Client: Which surface does this nanobody cover on its target, the DprA winged helix domain-containing protein from Enterobacterales?

Target sequence: MFNEQGMTDVATAVLGFLHARKWTHIDDIARATGFSPARCQLILTQLELASLADNKDGQGMQFRRCTRRG

Starting nanobody: AVQLQASGGGFVQPGGSLRLSCAASGFTFSLSGMGWFRQAPGKEREFVSYIRFVDDITYYADSVKGRFTISRDNSKNTVYLQMNSLRAEDTATYYCAKLSYPGDIESDEYYAYWGQGTQVTVSS

Backbone model:
Amino acid sequence: MFNEQGMTDVATAVLGFLHARKWTHIDDIARATGFSPARCQLILTQLELASLADNKDGQGMQFRRCTRRG
Amino acid sequence: AVQLQASGGGFVQPGGSLRLSCAASGFTFSLSGMGWFRQAPGKEREFVSYIRFVDDITYYADSVKGRFTISRDNSKNTVYLQMNSLRAEDTATYYCAKLSYPGDIESDEYYAYWGQGTQVTVSS
């Protein structure tokens, strides 16, 4: 059964797809993984709030791994 | 440490079949997209097949479509490549790889982790 530990594993997997320099579109993540775009956006927003990912221009569509703290 | 170990290669006559396996460890296999690539001597490594991990939807290079089938078994941390109707041009070292970036699943630059490969030789 899924729990918070399973949610942490999924967030780690999605974070692993992010590049430090290149922006990654949520549709590319969805296409490579099979997650829905809405599920990708939820996970990526959680990573952004944790300061682990940057959101390009605040648009919620393209993300990269945070290279600056905070 | 990430380890990918491909096996199941061998010699086969044209028209024959082989099944490759790739045993994985050191990462959460059930949350990873997996691909097969191949490289013949003197040629660039080329995409063969890819399988997603949420819904197991599969992708194939045009040259193998209809002849090869990728599958996975998350309980065994293993991805497979069933190769049917083999041809001389399928002769290559076959590598399994773990997708690291989702941009282009057909480009080897988006895969950071590779197995050592297993040789497939199709000859009469």

Consultant: It covers helices and their adjoining loops. Binder CDR2 lies along target R31 to F35, CDR3 reaches around target F17, and CDR1 rests on target D9, V10 and A13. Numbering is sequential along each chain, with no antibody scheme. All structures and binding changes here are computed, not measured. Each variant carries replacements in the template, meaning the best binder so far.

Client: What does V54F do? Binder V54 touches target T33, G34 and F35, and forms a backbone hydrogen bond with T33.

Consultant: The modelled interaction gets weaker. No reliable pose emerges, but a phenyl ring may be too bulky where the backbones meet.

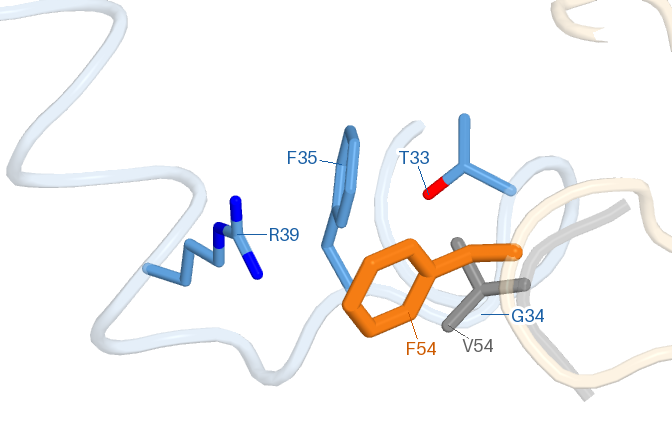
V54F beside target T33, G34 and F35, with the old side chain gray, the new one orange and target residues blue. In every panel, a dashed line is a polar contact in that particular model; the description keeps to bonds found in a majority of the models.

Client: And R52S? The arginine hydrogen-bonds to the backbone of target R31 and lies against A32, T33 and G34.

Consultant: Predicted binding is essentially unchanged, so the template stays. Serine keeps only target T33. Binder L99 gains target A32, while binder F53 and P102 lose target F35 and D28, respectively. The arginine's hydrogen bond appears dispensable.

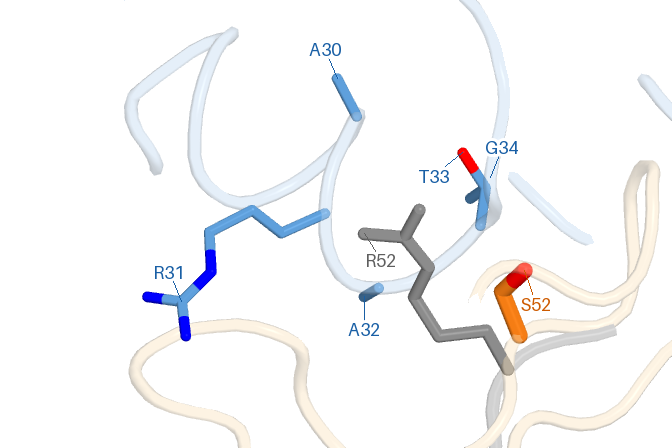
R52S with target R31 to G34.

Client: What about Y50W/S100D/P102D? Binder Y50 hydrogen-bonds to target A32's backbone, the serine grazes target G16 and F17, and the proline sits against target F17, T24, D28 and I29.

Consultant: The modelled interaction becomes much weaker, and its geometry is uncertain. An aspartate near target D28 could be repelled, though no replacement can be singled out.

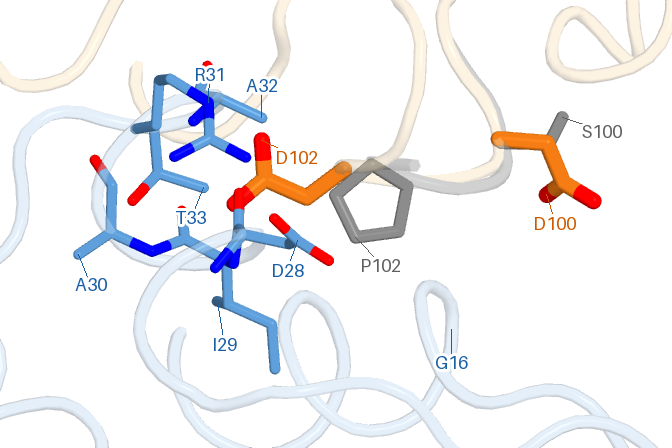
P102D and S100D laid onto the template's pose, with target G16, D28 and I29.

Client: Suppose R52Y replaces the arginine lying along target R31 to G34?

Consultant: That greatly weakens the modelled interaction and leaves no dependable contacts. Since serine is tolerated, the rigid, bulky ring is a likelier cause than the lost charge.

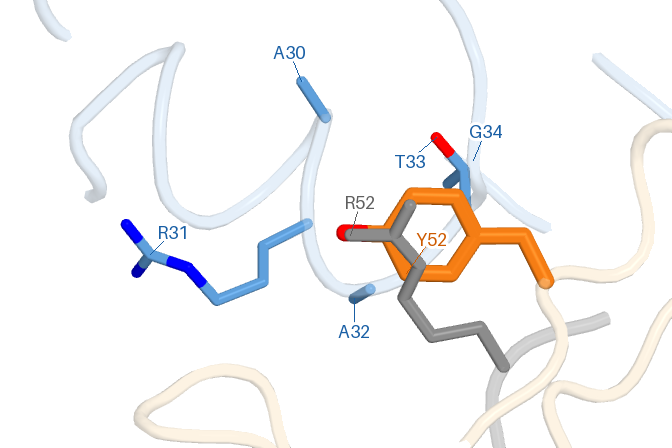
R52Y beside target A30 to G34.

Client: How does F53V/D55H/P102R fare? Binder F53 touches target F17, T33 and F35, with a backbone bond to T33. The aspartate skims target T33 and G34, and the proline also meets F17.

Consultant: Far weaker in the model, with no clear placement. Shrinking the phenylalanine and introducing arginine might both disrupt nonpolar packing around target F17.

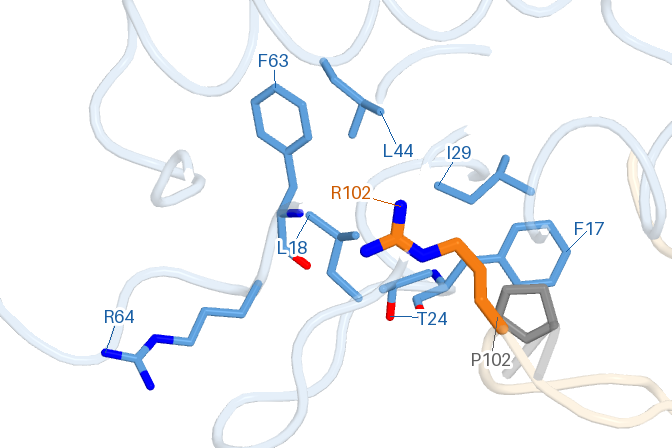
P102R overlaid on the template's pose, with target F17, T24 and I29.

Client: What of Y50M alone? The tyrosine both touches target A32 and bonds to its backbone.

Consultant: The modelled interaction weakens sharply. The new contacts are unresolved, but methionine has neither the hydroxyl nor the flat ring, suggesting that one or both matter.

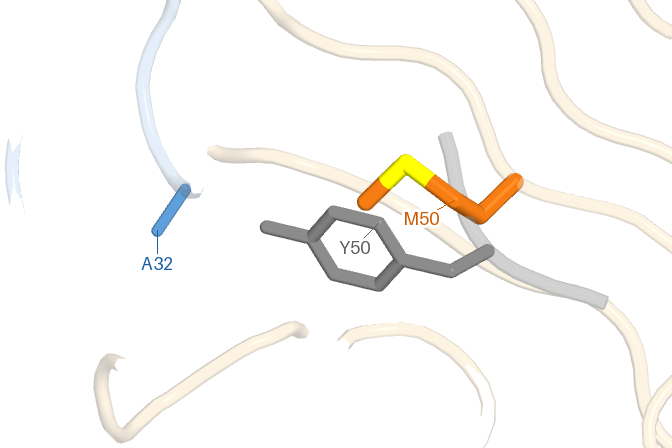
Y50M next to target A32.

Client: Binder I105 also rests on target A32. What happens with I105P?

Consultant: Computed binding is weaker, without a trustworthy pose. Proline may bend CDR3 unfavorably or cover the alanine's methyl group less well.

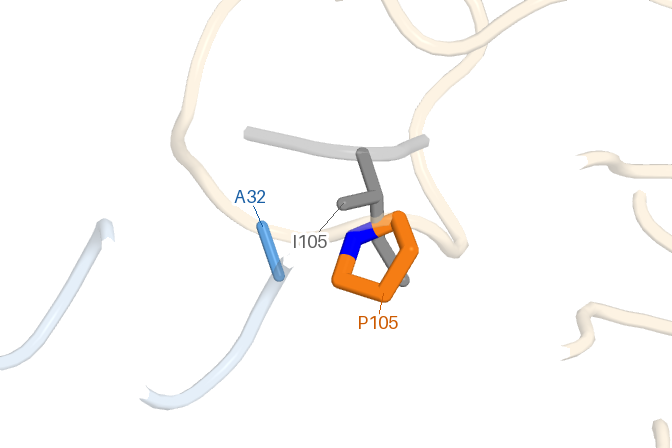
I105P near target A32.

Client: And D55G/Y101A? The aspartate only brushes target T33 and G34, while the tyrosine leans on target H19.

Consultant: A much weaker modelled interaction results, with the binder's position unsettled. Losing the ring against the histidine could contribute, as could loosening CDR2 with glycine.

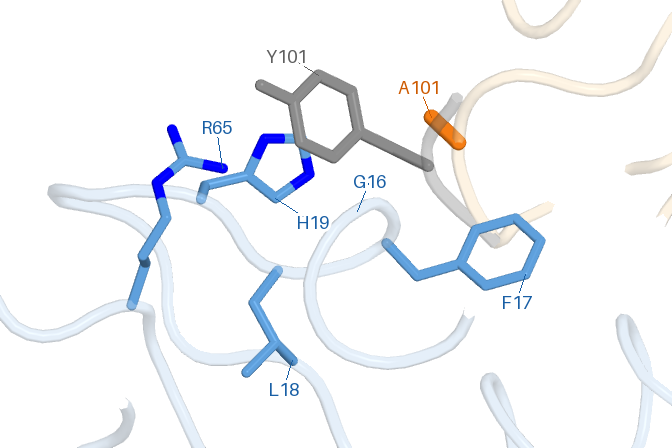
Y101A with target F17, L18 and H19.

Client: What about Y101A/P102W/Y110Q? Binder Y101 meets target H19, the proline sits by target F17 and I29, and binder Y110 just reaches target K22.

Consultant: The modelled interaction weakens. Tryptophan may crowd the proline's site as aromatic contact is lost next door, but no firm structure supports that guess.

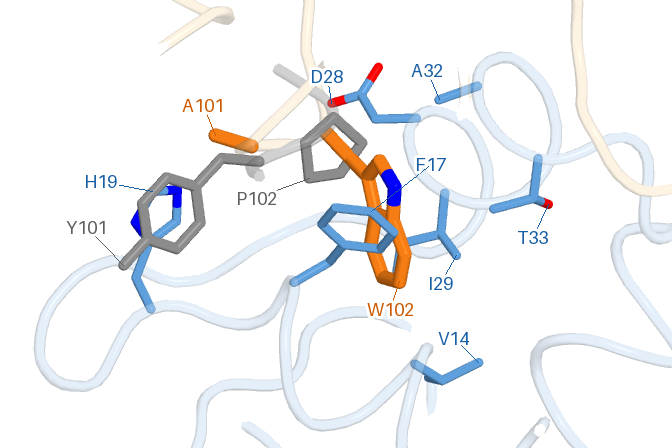
P102W and Y101A with target F17, H19, D28 and I29.

Client: How about R52G/S100D/Y101R? The original residues contact target R31 to G34, G16 and F17 faintly, and H19, respectively.

Consultant: Predicted binding is weaker here too, and the arrangement is unclear. Added flexibility in CDR2 or new charges near target F17 could be responsible.

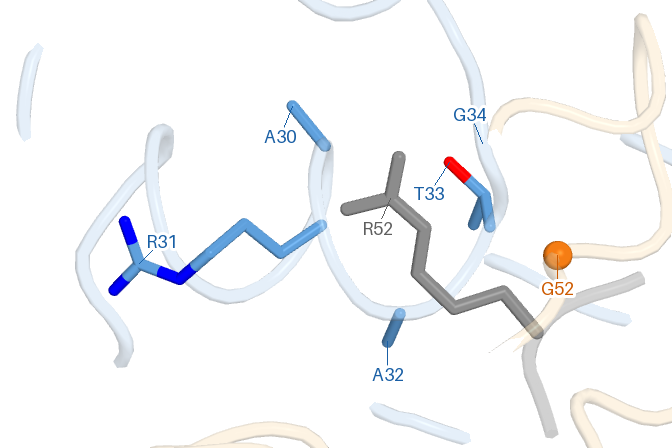
R52G alongside target R31 to G34.

Client: What does Y50M/P102R give? It changes the tyrosine bonded to target A32 and the proline against target F17, T24, D28 and I29.

Consultant: A far weaker modelled interaction, with no credible pose. Y50M alone is already very costly, so this says little about the arginine.

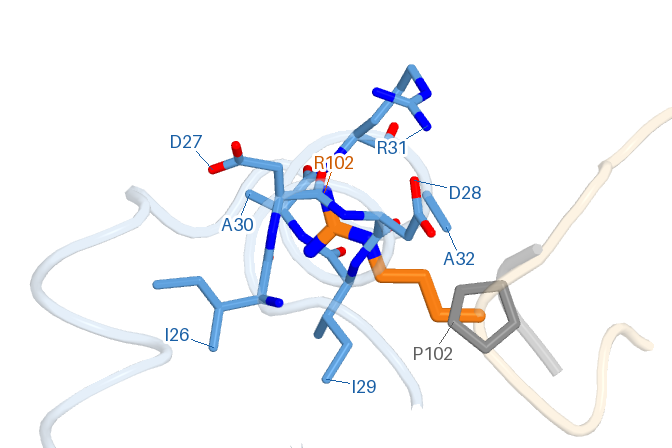
P102R placed on the template's pose, with target D28, I29 and A32.

Client: And V54L, at the valine against target T33, G34 and F35?

Consultant: The modelled interaction gets much weaker. Contacts cannot be assigned, but both leucine and phenylalanine are larger than valine, so hydrophobicity alone seems insufficient and fit probably matters.

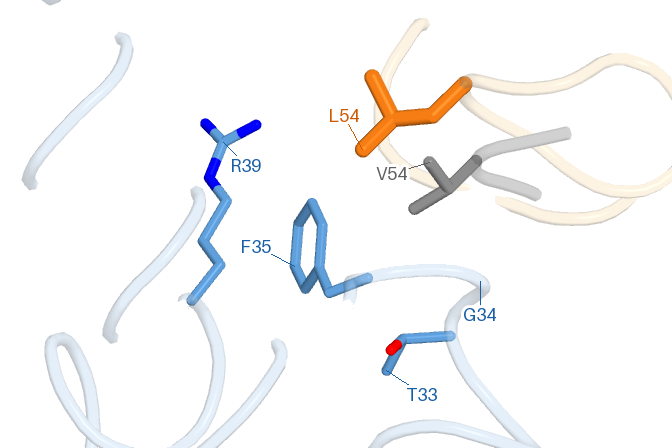
V54L beside target T33, G34 and F35.

Client: What about V54T/D55K, changing that valine and the aspartate at the edge of target T33 and G34?

Consultant: Computed binding weakens greatly, leaving the pose undetermined. Threonine is roughly valine's shape, so its polarity or the neighboring charge reversal is more suspect than its size.

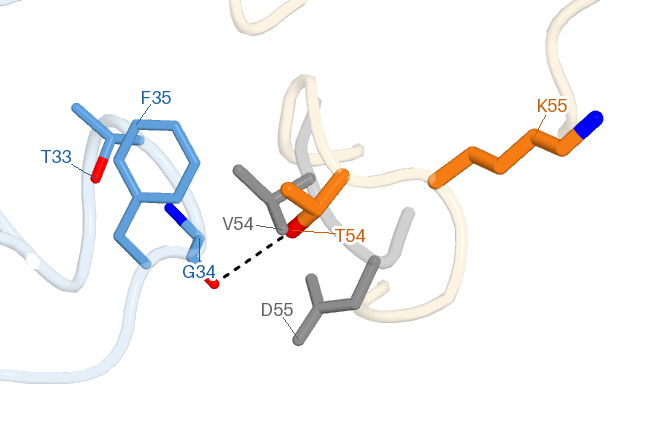
V54T and D55K with target T33 to F35.

Client: How does R52K/Y101F/P102Q do? The arginine bonds to target R31's backbone, the tyrosine touches target H19, and the proline adjoins target F17.

Consultant: The modelled interaction is far weaker, although lysine keeps the charge and phenylalanine the ring. There are no reliable contacts to explain it.

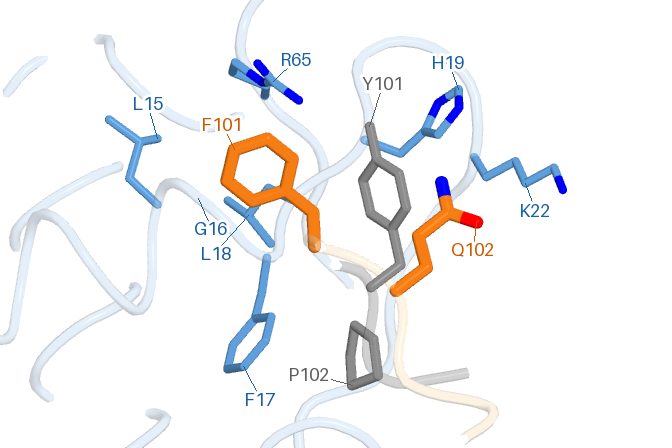
P102Q and Y101F superimposed on the template's pose, with target F17, H19 and K22.

Client: And R52T/P102G? Again the arginine runs along target R31 to G34, and the proline meets target F17, T24, D28 and I29.

Consultant: The modelled interaction gets much stronger, and this variant becomes the template. Binder T52 touches target T33 and G34, while binder G102 forms a backbone-to-backbone hydrogen bond with target F17. Elsewhere, binder I57 gains target G34, binder L99 gains target A32, and binder E106 makes a salt bridge with target R31.

Unlike proline, glycine has a backbone NH and wide conformational freedom, which may let CDR3 settle against the target. The shorter threonine may let CDR2 fit more closely. Neither replacement appears alone, so the credit cannot be divided.

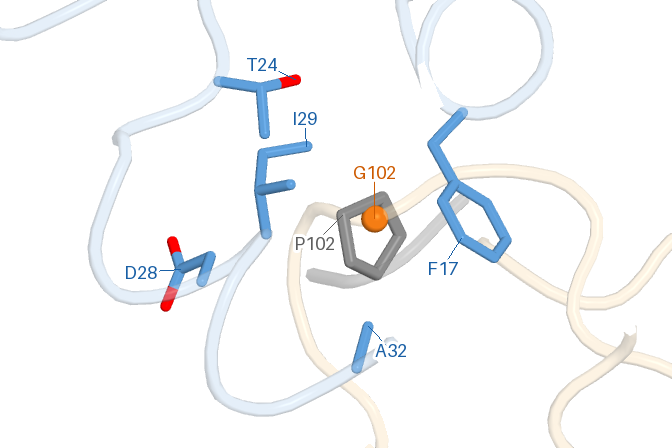
P102G with target F17, T24, D28 and I29.

Client: What does E106Y do to that template, where the glutamate pairs with target R31?

Consultant: It strengthens the modelled interaction and is carried forward. The salt bridge disappears and tyrosine only grazes target R31, so the contacts do not explain the gain. Exposed salt bridges often contribute little, since water competes for both partners.

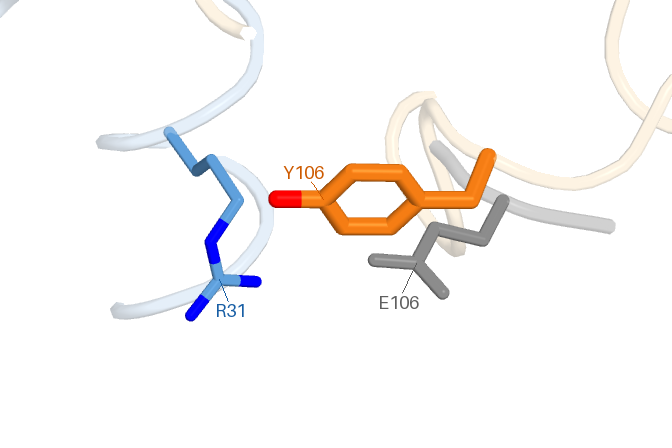
E106Y near target R31.

Client: What about L99I/S100T/G103T? The leucine touches target F17 and A32, the serine skims target G16 and F17, and the glycine scarcely meets target T24 and D28.

Consultant: The modelled interaction grows stronger, making this the template. Binder T103 hydrogen-bonds to target T24, and binder Y110 now rests against target K22 and hydrogen-bonds to it. Binder I99 keeps target F17 but loses A32, and binder T100 remains marginal. The added hydrogen bonds may help, and the beta-branched side chains may steady the loop, but their effects are not separated.

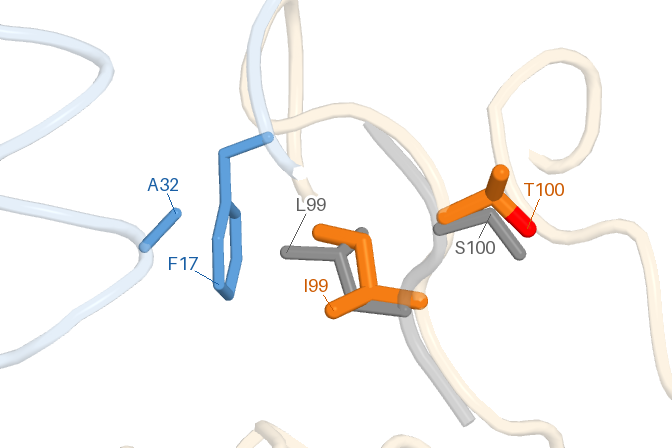
L99I and S100T with target F17 and A32.

Client: Which design is best overall?

Consultant: The one carrying R52T/L99I/S100T/P102G/G103T/E106Y. Its interface is confidently predicted, and its modelled interaction is much stronger than the starting nanobody's.

Final sequence: AVQLQASGGGFVQPGGSLRLSCAASGFTFSLSGMGWFRQAPGKEREFVSYITFVDDITYYADSVKGRFTISRDNSKNTVYLQMNSLRAEDTATYYCAKITYGTDIYSDEYYAYWGQGTQVTVSS

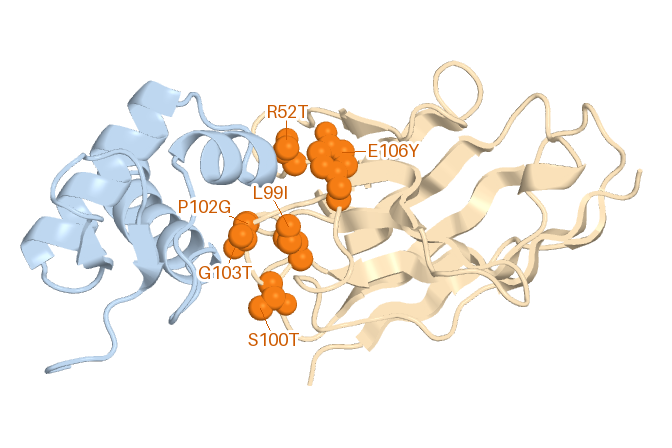
The whole final complex, with the target pale blue, the binder pale orange and side chains that differ from the start as orange spheres.

Client: So what does this target want from a binder?

Consultant: The predictions favor a close fit to its exposed backbone, surrounded by nonpolar contact. In CDR2, that means tyrosine at 50 bonding to target A32, phenylalanine at 53 against target F17 and F35, and compact valine at 54, with the backbones of 53 and 54 both bonding to target T33. Binder position 52 accepts a small hydroxyl-bearing residue.

In CDR3, they favor an aliphatic residue at 99 against target F17, tyrosine at 101 against target L18 and H19, and isoleucine at 105 against target R31 and A32. Glycine at 102 and threonine at 103 supply hydrogen bonds to target F17 and T24, though each is supported only in combination with other replacements. In the final model, binder Y59 and Y106 lie against target R31, while target K22 takes a salt bridge from binder E109 and a hydrogen bond from binder Y110.

The single replacements argue against methionine at binder position 50, tyrosine at 52, larger hydrophobic residues at 54 and proline at 105. Every variant with a charged or larger residue at 102, or without tyrosine at 101, also has weaker predicted binding, but each carries other changes, so those warnings are less certain.